Fitting an antibody to the loops and strands of a Nocardia recombinase domain

The target is a resolvase/invertase-type recombinase catalytic domain-containing protein from Nocardia, belonging to a family of enzymes that cut and rejoin DNA. The binder is an antibody Fv, a heavy variable domain paired with a light one. Everything said here about structure or binding comes from computation, and none of it has been measured. Binder residues carry the prefix H: or L: for the heavy or light chain, target residues are called the target's, and numbering runs sequentially along each chain.

Target sequence: MGSEPTALGYLRRDVSGAQRAWDTTQIRNLAKRLGYHLLTTVEYDAATEDPVGQLISMVQAHGLEALITPTLDHLEGNAEPLVNSCDIITARPEHTYARWAIPQYDTGA

Starting design: VH: QVQLQQSAAELARPGASVKMSCKASGYTFTGYNMHWIKQRPGQGLEWIGYINPKYGRAEYNQKFRDKTTLTADKSSSTAYMQLSSLTSEDSAVYYCARVDRKLDGFDYWGQGTLVTVSA VL: QAVVTQESALTTSPGETVTLTCRSSTGRVFHIGGANWVQEKPDHLFTGLIGGTSKRVPGVPARFSGSLIGDKAALTITGAQTEDEAIYFCALRSGNTAVFGGGTKLTVL

This is the structural model for those sequences.
């Protein structure tokens, strides 16, 4: 028997604002509907140092297959910095940014 | 109109190599990953891998990593797949297919290239 | 290694609704949020139908829809037509790779 895939929830508190509790709930519900085990939801803010690097470290440390976030605005409108490490899933609109479908930036050149 | 035109059928002997092509037209070639799929007679489909034509990087199903080489030529909008060390298990039809990032899925398929490996 | 399972054959009649299913044979779904459906007609004519589990490829008739039903991906044809007689393959993603099911032969009598 294989295990269900693991995901990380992510939001920026300064982007969610008054909707933070709703955003947290939406992340949990989306993970369940898509068949992910949600490890936790990480909440950063504008003062967080190197947020992309920290997310990559968590993805690698736990073998996570996806990062789930309310909107792409929490990633400054750009999934590309993280998509090399895992799928990026947004809730509004519901969309999966998957490596197999998105040309990856070649940092090894 | 998006089209993927694949090269003609190949007849090869065991131990040889073949290289087939998939010429893309009607869209920006470097904007979409190109996938390759194997279909043996009377059997289902096996996903082989894809090439990122913008950077020339390929990802492979582990089963096919030592069998296949995926490349792309941006100037001719053409993706290539080479099969090496052919055996009868390689006799199949091989397809290229485009994956669209908004759909997260296959949208356009080539017509297939038949490879027959015969002693 | 994971195996993706589909019904081997289904029979329907013009105007009826038919649902094809797709799941992991290990009893767990690796990732069905990115399920794909593809149609094969005679002489190896392949056409994409559904990507991202529920997103119809442009030009595909509206009678085709994709969804999740429990631990399975599903393709529903509402009001089947004789030209829908074909083999239907699903693919489920695992990370940046994919596994095709064995295909369902749909007969429309």
């Amino acid at each position: 028997m294989g295990s269900e895939p693991t995901a990380l929830g992510y939001l920026r508190r300064d982007v969610s604002g008054a909707q933070r509790a709703w955003d947290t709930t939406q992340i949990r519900n989306l993970a369940k509907r898509l068949g992910y085990h949600l490890l936790t939801t990480v909440e950063y803010d504008a003062a967080t140092e190197d947020p992309v690097g920290q997310l990559i470290s968590m993805v690698q440390a736990h073998g996570l297959e996806a990062l789930i976030t309310p909107t792409l605005d929490h990633l400054e409108g750009n999934a590309e910095p993280l998509v090399n490490s895992c799928d990026i899933i947004t809730a509004r609109p519901e969309h999966t940014y998957a490596r197999w479908a998105i040309p990856q930036y070649d940092t090894g050149a | 109109q998006v089209q993927l035109q694949q090269s003609a059928a190949e007849l090869a002997r065991p131990g040889a190599s073949v290289k087939m092509s998939c010429k893309a037209s009607g869209y920006t070639f470097t904007g979409y990953n190109m996938h390759w799929i194997k279909q043996r007679p009377g059997q289902g489909l096996e996903w082989i891998g894809y090439i990122n034509p913008k950077y020339g990087r390929a990802e492979y199903n582990q089963k096919f990593r030592d069998k296949t080489t995926l490349t792309a030529d941006k100037s001719s909008s053409t993706a290539y797949m080479q099969l090496s060390s052919l055996t009868s298990e390689d006799s199949a039809v091989y397809y290229c297919a485009r994956v669209d990032r908004k759909l997260d899925g296959f949208d356009y398929w080539g017509q297939g290239t038949l490879v027959t490996v015969s002693a | 290694q994971a195996v993706v399972t589909q019904e081997s054959a289904l029979t329907t009649s013009p105007g009826e609704t038919v649902t094809l299913t797709c799941r992991s044979s290990t009893g767990r779904v690796f990732h069905i949020g990115g399920a794909n459906w593809v149609q094969e007609k005679p002489d190896h004519l392949f056409t994409g139908l559904i990507g991202g589990t529920s997103k119809r490829v442009p030009g595909v008739p509206a009678r085709f829809s994709g969804s999740l039903i429990g631990d399975k991906a599903a393709l529903t044809i509402t009001g089947a037509q004789t030209e829908d007689e074909a083999i239907y393959f699903c693919a489920l993603r695992s990370g940046n790779t994919a596994v095709f099911g064995g295909g369902t032969k749909l007969t429309v009598l």

The starting design has no reliable predicted placement on the target, so there is no contact map to begin from. It is the first reference. Each candidate below carries two swaps made on the reference of the moment and is compared with that reference.

The first candidate carries H:G31N + H:R101S, one swap in the first heavy-chain loop (CDR-H1) and one in the third (CDR-H3). It is expected to be a much stronger binder, and it becomes the reference. Nothing can be said about what H:Gly31 and H:Arg101 did before, because the start has no dependable pose. Now the backbone of H:Asn31 hydrogen-bonds to the target's Gln104, while H:Ser101 packs against Pro103 and Gln104 and its side chain hydrogen-bonds to the backbone of Gln104. A small polar side chain plausibly suits this spot better than a long charged one, though the two swaps are not separated.

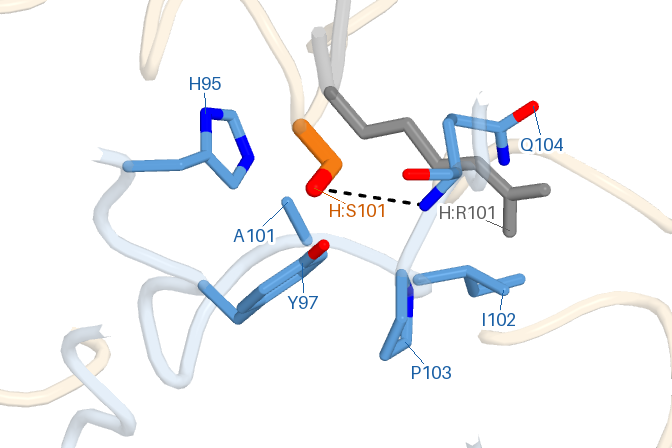
H:R101S, with the old side chain in gray, the new one in orange and the target's residues, including Pro103 and Gln104, in blue. In every panel, a dashed line is a polar contact in that particular model; some don't hold up in repeat predictions, and the text doesn't count them.

The next candidate joins H:Y32F in CDR-H1 with L:T26W in the first light-chain loop (CDR-L1). The pair is predicted to be harmful, so the reference stands. H:Tyr32 packs on the target's Gln104, whereas H:Phe32 only grazes Ile102. At the other site, L:Thr26 lightly touches Gly2 and L:Trp26 lightly touches Ser3, so the large ring finds little to hold. L:Asn96 also loses its packing on Trp100. Losing the tyrosine's hydroxyl may cost some affinity for the polar Gln104, but the pairing leaves this open.

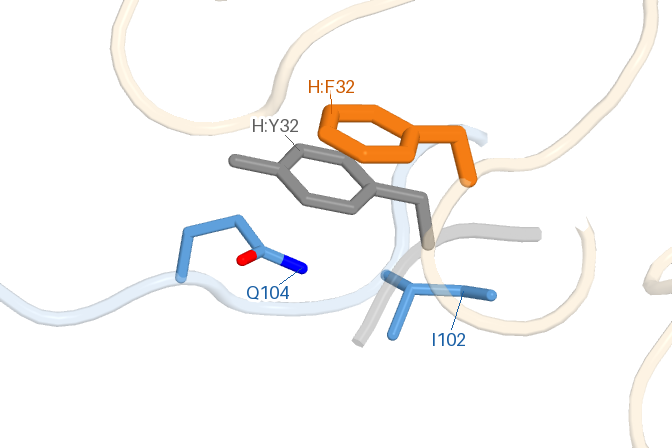
H:Y32F, drawn with the target's Ile102 and Gln104.

H:Y55F + H:V99T comes next, with position 55 in the second heavy-chain loop (CDR-H2) and position 99 in CDR-H3. This candidate is expected to be a weaker binder than the reference, which is kept. H:Val99 packs on the target's Trp100 and Ala101. H:Thr99 still packs on Trp100 and adds a hydrogen bond to its backbone, but the contact with Ala101 is gone. Perhaps a greasy side chain is simply preferred beside these nonpolar neighbors. Position 55 has no lasting contact with either residue, so the contacts say nothing about its share.

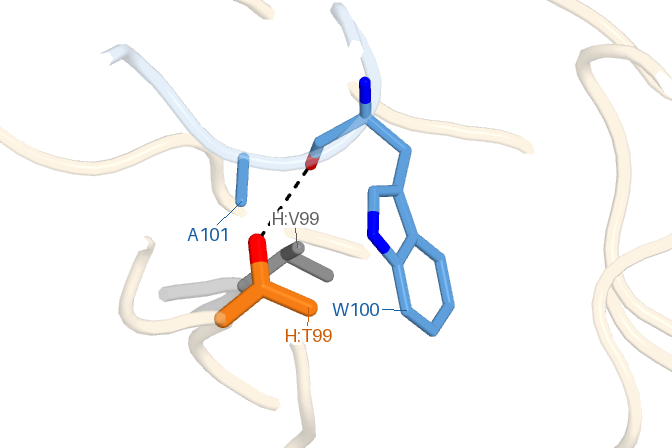
H:V99T, drawn with the target's Trp100 and Ala101.

Two neighbors in CDR-H3 change together in H:S101A + H:K102S. The prediction is strongly harmful, and neither swap is kept. H:Ser101 had packed on the target's Pro103 and Gln104 and hydrogen-bonded to the backbone of Gln104; H:Ala101 packs on the target's Ala101, Ile102 and Pro103 instead, without that bond. H:Lys102 had packed on Gln104, and H:Ser102 does little more than brush His95. Elsewhere H:Asn33 gains a hydrogen bond to the backbone of Arg99, but H:Arg57 loses one to Asn84 and L:Asn96 loses its packing on Trp100. Alanine cannot make a side-chain hydrogen bond, which may be part of the cost.

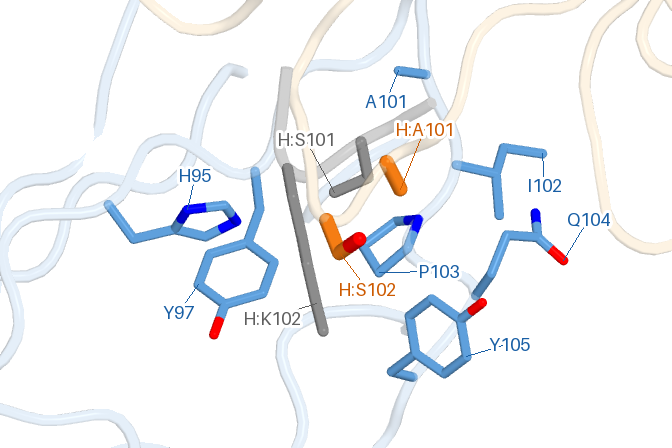
H:S101A + H:K102S, drawn with target residues including His95, Pro103 and Gln104.

H:P53K in CDR-H2 is then paired with L:F30H in CDR-L1. The reference survives this candidate too, since the pair is expected to be a weaker binder. H:Pro53 makes only slight contact with the target's Ile102, and H:Lys53 makes none that lasts. L:Phe30 sits lightly by Gly35, and L:His30 touches Leu34, Gly35 and Tyr36 just as lightly. H:Arg57 loses its hydrogen bond to Asn84, while the backbone of H:Ser101 gains one to His95 and L:Asn96 gains one to Arg99. With gains and losses this mixed, the contacts do not settle why the pair falls behind.

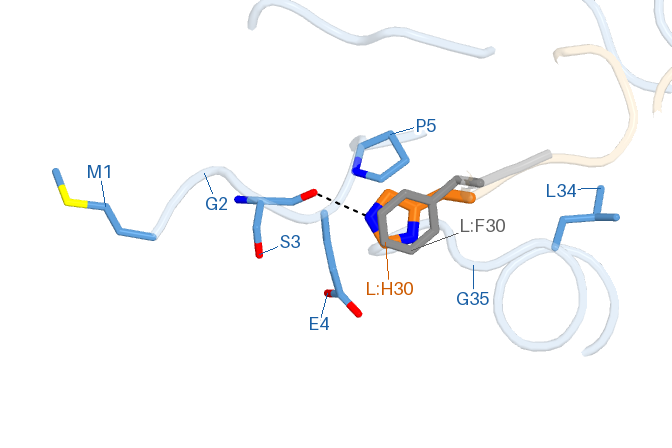
L:F30H, drawn with target residues including Leu34 and Gly35.

Another candidate, H:D100Y + H:F106V, changes both ends of CDR-H3. It is predicted to be harmful, and the reference does not move. H:Asp100 merely skims the target's Ala101 and Gln104, while H:Tyr100 packs properly on Gln104. H:Phe106, in contrast, packs on Trp100, and H:Val106 has no lasting contact. Some neighbors gain contacts, among them H:Asn33 on Trp100 and H:Tyr50 on Arg99, but H:Arg57 and L:Asn96 lose theirs with Asn84 and Trp100. Valine has no aromatic ring to set against the tryptophan, a likely but unproven reason for the loss.

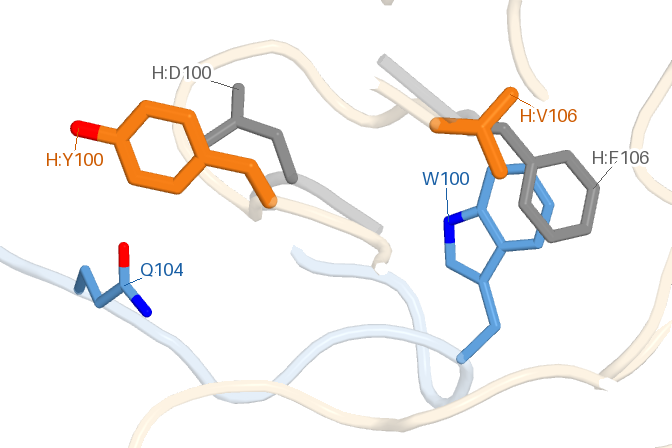
H:D100Y + H:F106V, drawn with the target's Trp100 and Gln104.

Position 99 of CDR-H3 is revisited in H:V99W + L:L92S, whose second swap lies in the third light-chain loop (CDR-L3). This candidate is expected to be a much weaker binder and is set aside. H:Val99 packs on the target's Trp100 and Ala101, whereas L:Leu92 has no steady contact to lose. With both swaps in place the model no longer finds a trustworthy placement, so no new contacts can be read. Tryptophan is far bulkier than valine and may not fit the same space.

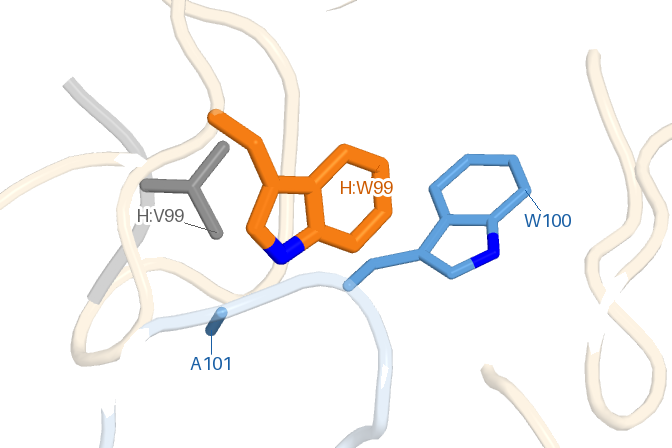
H:V99W, drawn with the target's Trp100 and Ala101.

H:K102Y in CDR-H3 is combined with L:H31M in CDR-L1. Although the result is predicted to be harmful, it is not for lack of contacts at position 102. H:Lys102 packs on the target's Gln104, while H:Tyr102 packs on Gln104, Tyr105 and Asp106 and hydrogen-bonds to the backbone of all three. On the light chain, L:His31 packs on Leu34 and hydrogen-bonds to Thr96, and L:Met31 keeps neither contact. Methionine cannot replace that hydrogen bond, which may outweigh the gains. The reference is unchanged, and the lesson is that a longer list of contacts need not mean a better prediction.

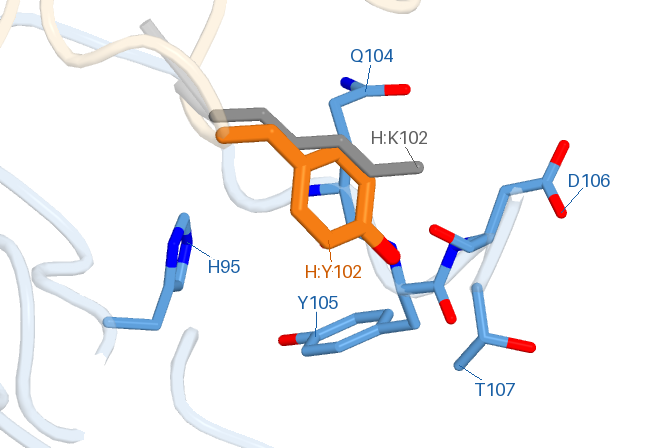
H:K102Y, drawn with target residues including Gln104, Tyr105 and Asp106.

The same heavy-chain position changes again in H:K102T + L:G95D, this time with a swap in CDR-L3. The pair is expected to be a much weaker binder, leaving the reference in place. H:Lys102 had packed on the target's Gln104, and L:Gly95 had lain close to Arg99 and Trp100 without really pressing on them. The candidate has no dependable pose, so what H:Thr102 and L:Asp95 would do is unknown. Threonine is shorter than lysine and uncharged, which may weaken the hold on Gln104, but the contacts cannot say which swap matters more.

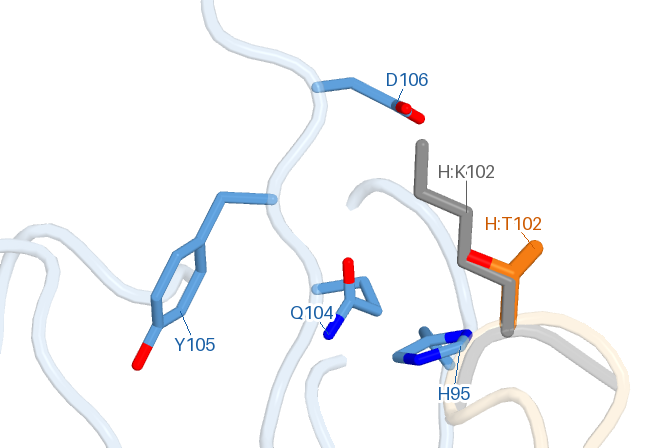
H:K102T, with the variant laid onto the earlier design's pose beside target residues including Gln104 and Asp106.

H:Y50M in CDR-H2 and H:S101I in CDR-H3 make up another candidate. It is predicted to be strongly harmful, and both swaps are dropped. H:Tyr50 packs on the target's Trp100, and H:Ser101 packs on Pro103 and Gln104 while hydrogen-bonding to the backbone of Gln104. No reliable placement remains once they are replaced. Isoleucine, like alanine, cannot supply the serine's side-chain hydrogen bond, and methionine lacks the tyrosine's ring; either change could contribute.

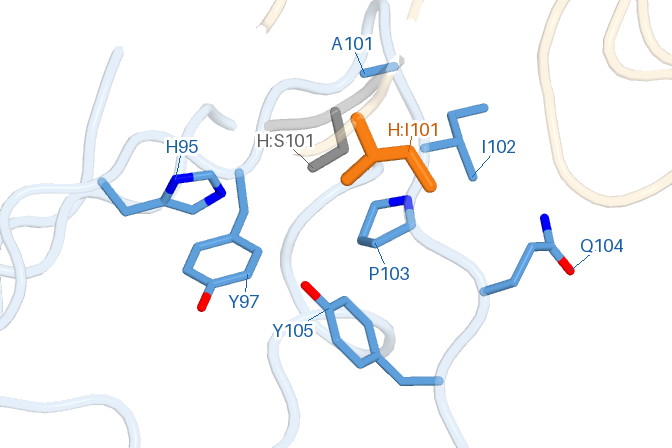
H:S101I, drawn with target residues including Pro103 and Gln104.

Two swaps in CDR-L1 follow, L:R28A + L:I32R, which remove one arginine and add another. Together they are predicted to be helpful, and this candidate becomes the new reference. L:Arg28 had only a faint contact with the target's Gly2, and L:Ala28 has no steady one. L:Ile32 had packed on Pro5 and Tyr36; L:Arg32 keeps that packing and adds side-chain hydrogen bonds to the backbone of Leu34 and Gly35. The arginine's polar end probably pays for itself through these bonds, though the removal of L:Arg28 may also play a part.

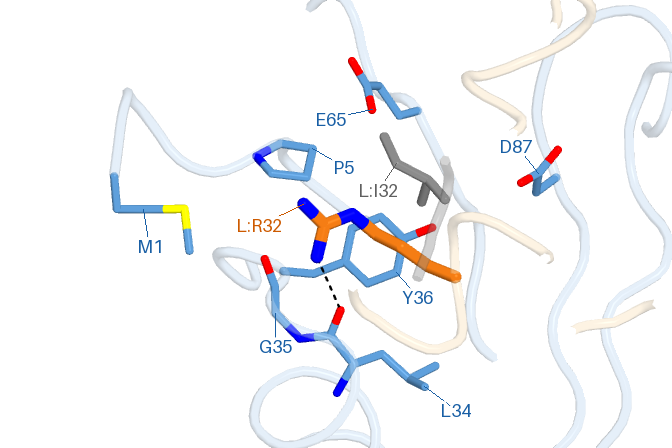
L:I32R, drawn with target residues including Pro5, Leu34, Gly35 and Tyr36.

On this new reference, L:A28V in CDR-L1 is tried with L:R93F in CDR-L3. The pair is expected to be a much weaker binder, so neither swap is carried forward. L:Ala28 has no steady contact. L:Arg93 forms a salt bridge with the target's Asp87 and packs on Ala98 and Trp100. The candidate has no trustworthy pose, but phenylalanine has no charge with which to answer Asp87, a plausible source of much of the loss.

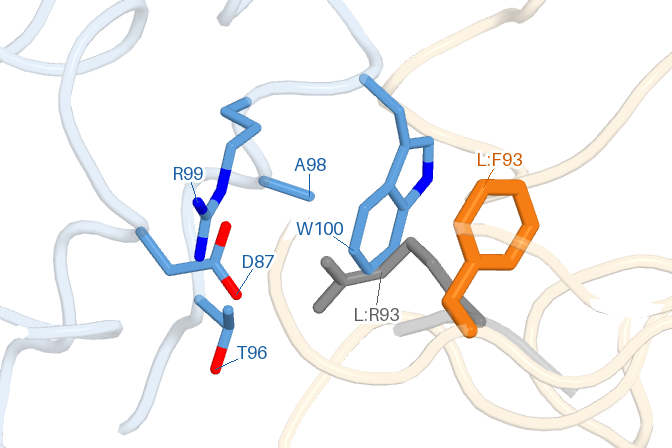
L:R93F, drawn with target residues including Asp87, Ala98 and Trp100.

A gentler change at the same light-chain position appears in H:P53I + L:R93K. It too is predicted to be strongly harmful, and the reference holds. H:Ile53 grazes the target's Ile102 much as H:Pro53 did. L:Lys93 still packs on Trp100 but loses both the salt bridge with Asp87 and the packing on Ala98. L:Arg32 also gives up its hydrogen bond to the backbone of Gly35, while H:Asn33 gains packing on Trp100. Lysine keeps the positive charge, so charge alone does not appear to be enough here; arginine's larger, flatter end group may matter.

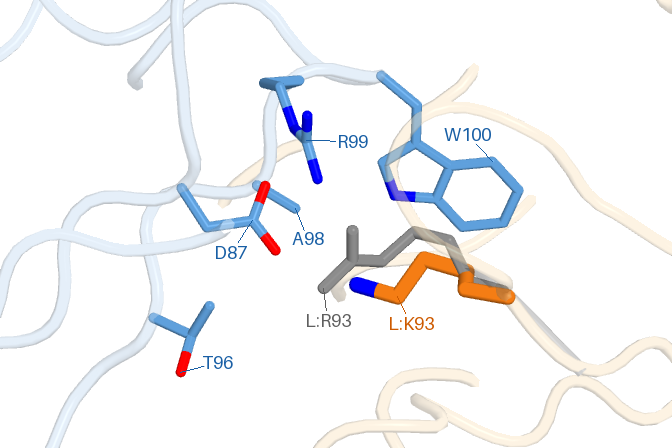
L:R93K, drawn with target residues including Asp87, Ala98 and Trp100.

L:R32I + L:R93N removes both light-chain arginines that touch the target. The candidate is expected to be a much weaker binder, and the reference stays. L:Arg32 had packed on the target's Pro5 and Tyr36 and bonded to the backbone of Leu34 and Gly35, while L:Arg93 had held Asp87 and packed on Ala98 and Trp100. No dependable placement survives. Neither replacement carries a positive charge, so the salt bridge cannot form, but the two losses cannot be weighed separately.

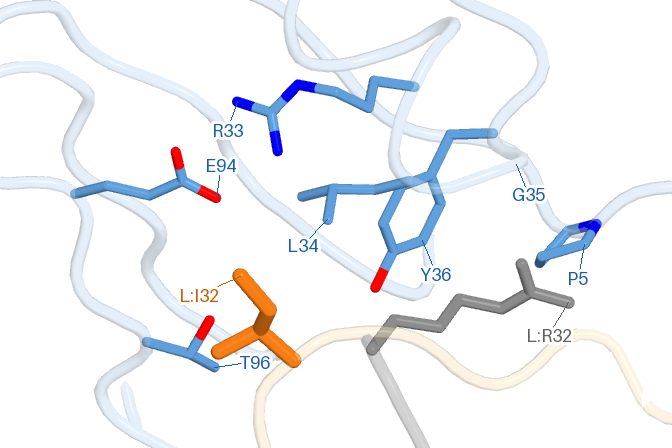
L:R32I, with the variant laid onto the earlier design's pose beside target residues including Pro5, Leu34, Gly35 and Tyr36.

H:D104N in CDR-H3 is joined with L:H31P in CDR-L1. This pair is predicted to be helpful, and it becomes the reference. H:Asp104 had hydrogen-bonded to the target's Trp100; H:Asn104 bonds instead to the backbone of Thr96. L:His31, which in this reference only skimmed Leu34, gives way to L:Pro31, which packs on it. The backbone of H:Ser101 gains a hydrogen bond to His95, and L:Arg32 loses one to the backbone of Gly35. Proline's nonpolar ring is a reasonable match for leucine, but the benefit cannot be divided between the swaps.

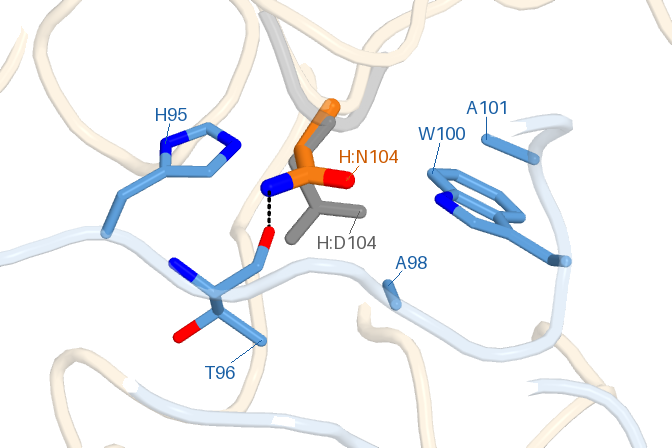
H:D104N, drawn with target residues including Thr96 and Trp100.

That candidate is the best design overall. It carries H:G31N, H:R101S, H:D104N, L:R28A, L:H31P and L:I32R, is expected to be a much stronger binder than the start, and has a confidently predicted interface.

Final design: VH: QVQLQQSAAELARPGASVKMSCKASGYTFTNYNMHWIKQRPGQGLEWIGYINPKYGRAEYNQKFRDKTTLTADKSSSTAYMQLSSLTSEDSAVYYCARVDSKLNGFDYWGQGTLVTVSA VL: QAVVTQESALTTSPGETVTLTCRSSTGAVFPRGGANWVQEKPDHLFTGLIGGTSKRVPGVPARFSGSLIGDKAALTITGAQTEDEAIYFCALRSGNTAVFGGGTKLTVL

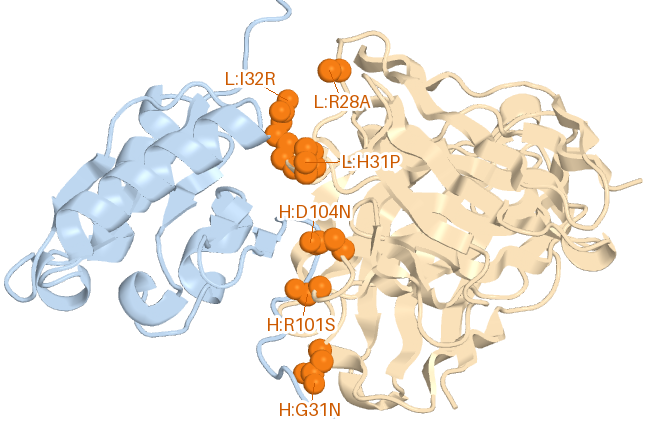
The whole final complex, with the target in pale blue, the binder in pale orange and the side chains that differ from the start as orange spheres.

What this target seems to want is a binder built around its Trp100. In the final model H:His35, H:Tyr50, H:Val99, H:Phe106, L:Arg93 and L:Ala98 all pack on it. The predictions favor keeping valine at H:99, where threonine and tryptophan both fare worse, and keeping the aromatic residues at H:50 and H:106, though every one of those tests included a second swap. Beside Pro103 and Gln104, they favor a small side chain that can hydrogen-bond at H:101: serine arrives with a large gain, and alanine and isoleucine come with large losses. At H:102 they favor lysine over serine, threonine or tyrosine, again always in pairs. On the light chain, arginine at L:93 looks most valuable, since phenylalanine, lysine and asparagine all accompany large losses, and it faces Asp87 and Trp100 together. Arginine at L:32 suits the backbone near Leu34, and proline at L:31 suits Leu34 itself. What the predictions advise against is bulk at H:99, a side chain without hydrogen-bonding ability at H:101, and any replacement of L:Arg93, even by another positive residue. Contact counting is a poor guide on its own, and where swaps came together, testing each one alone would be the natural next step.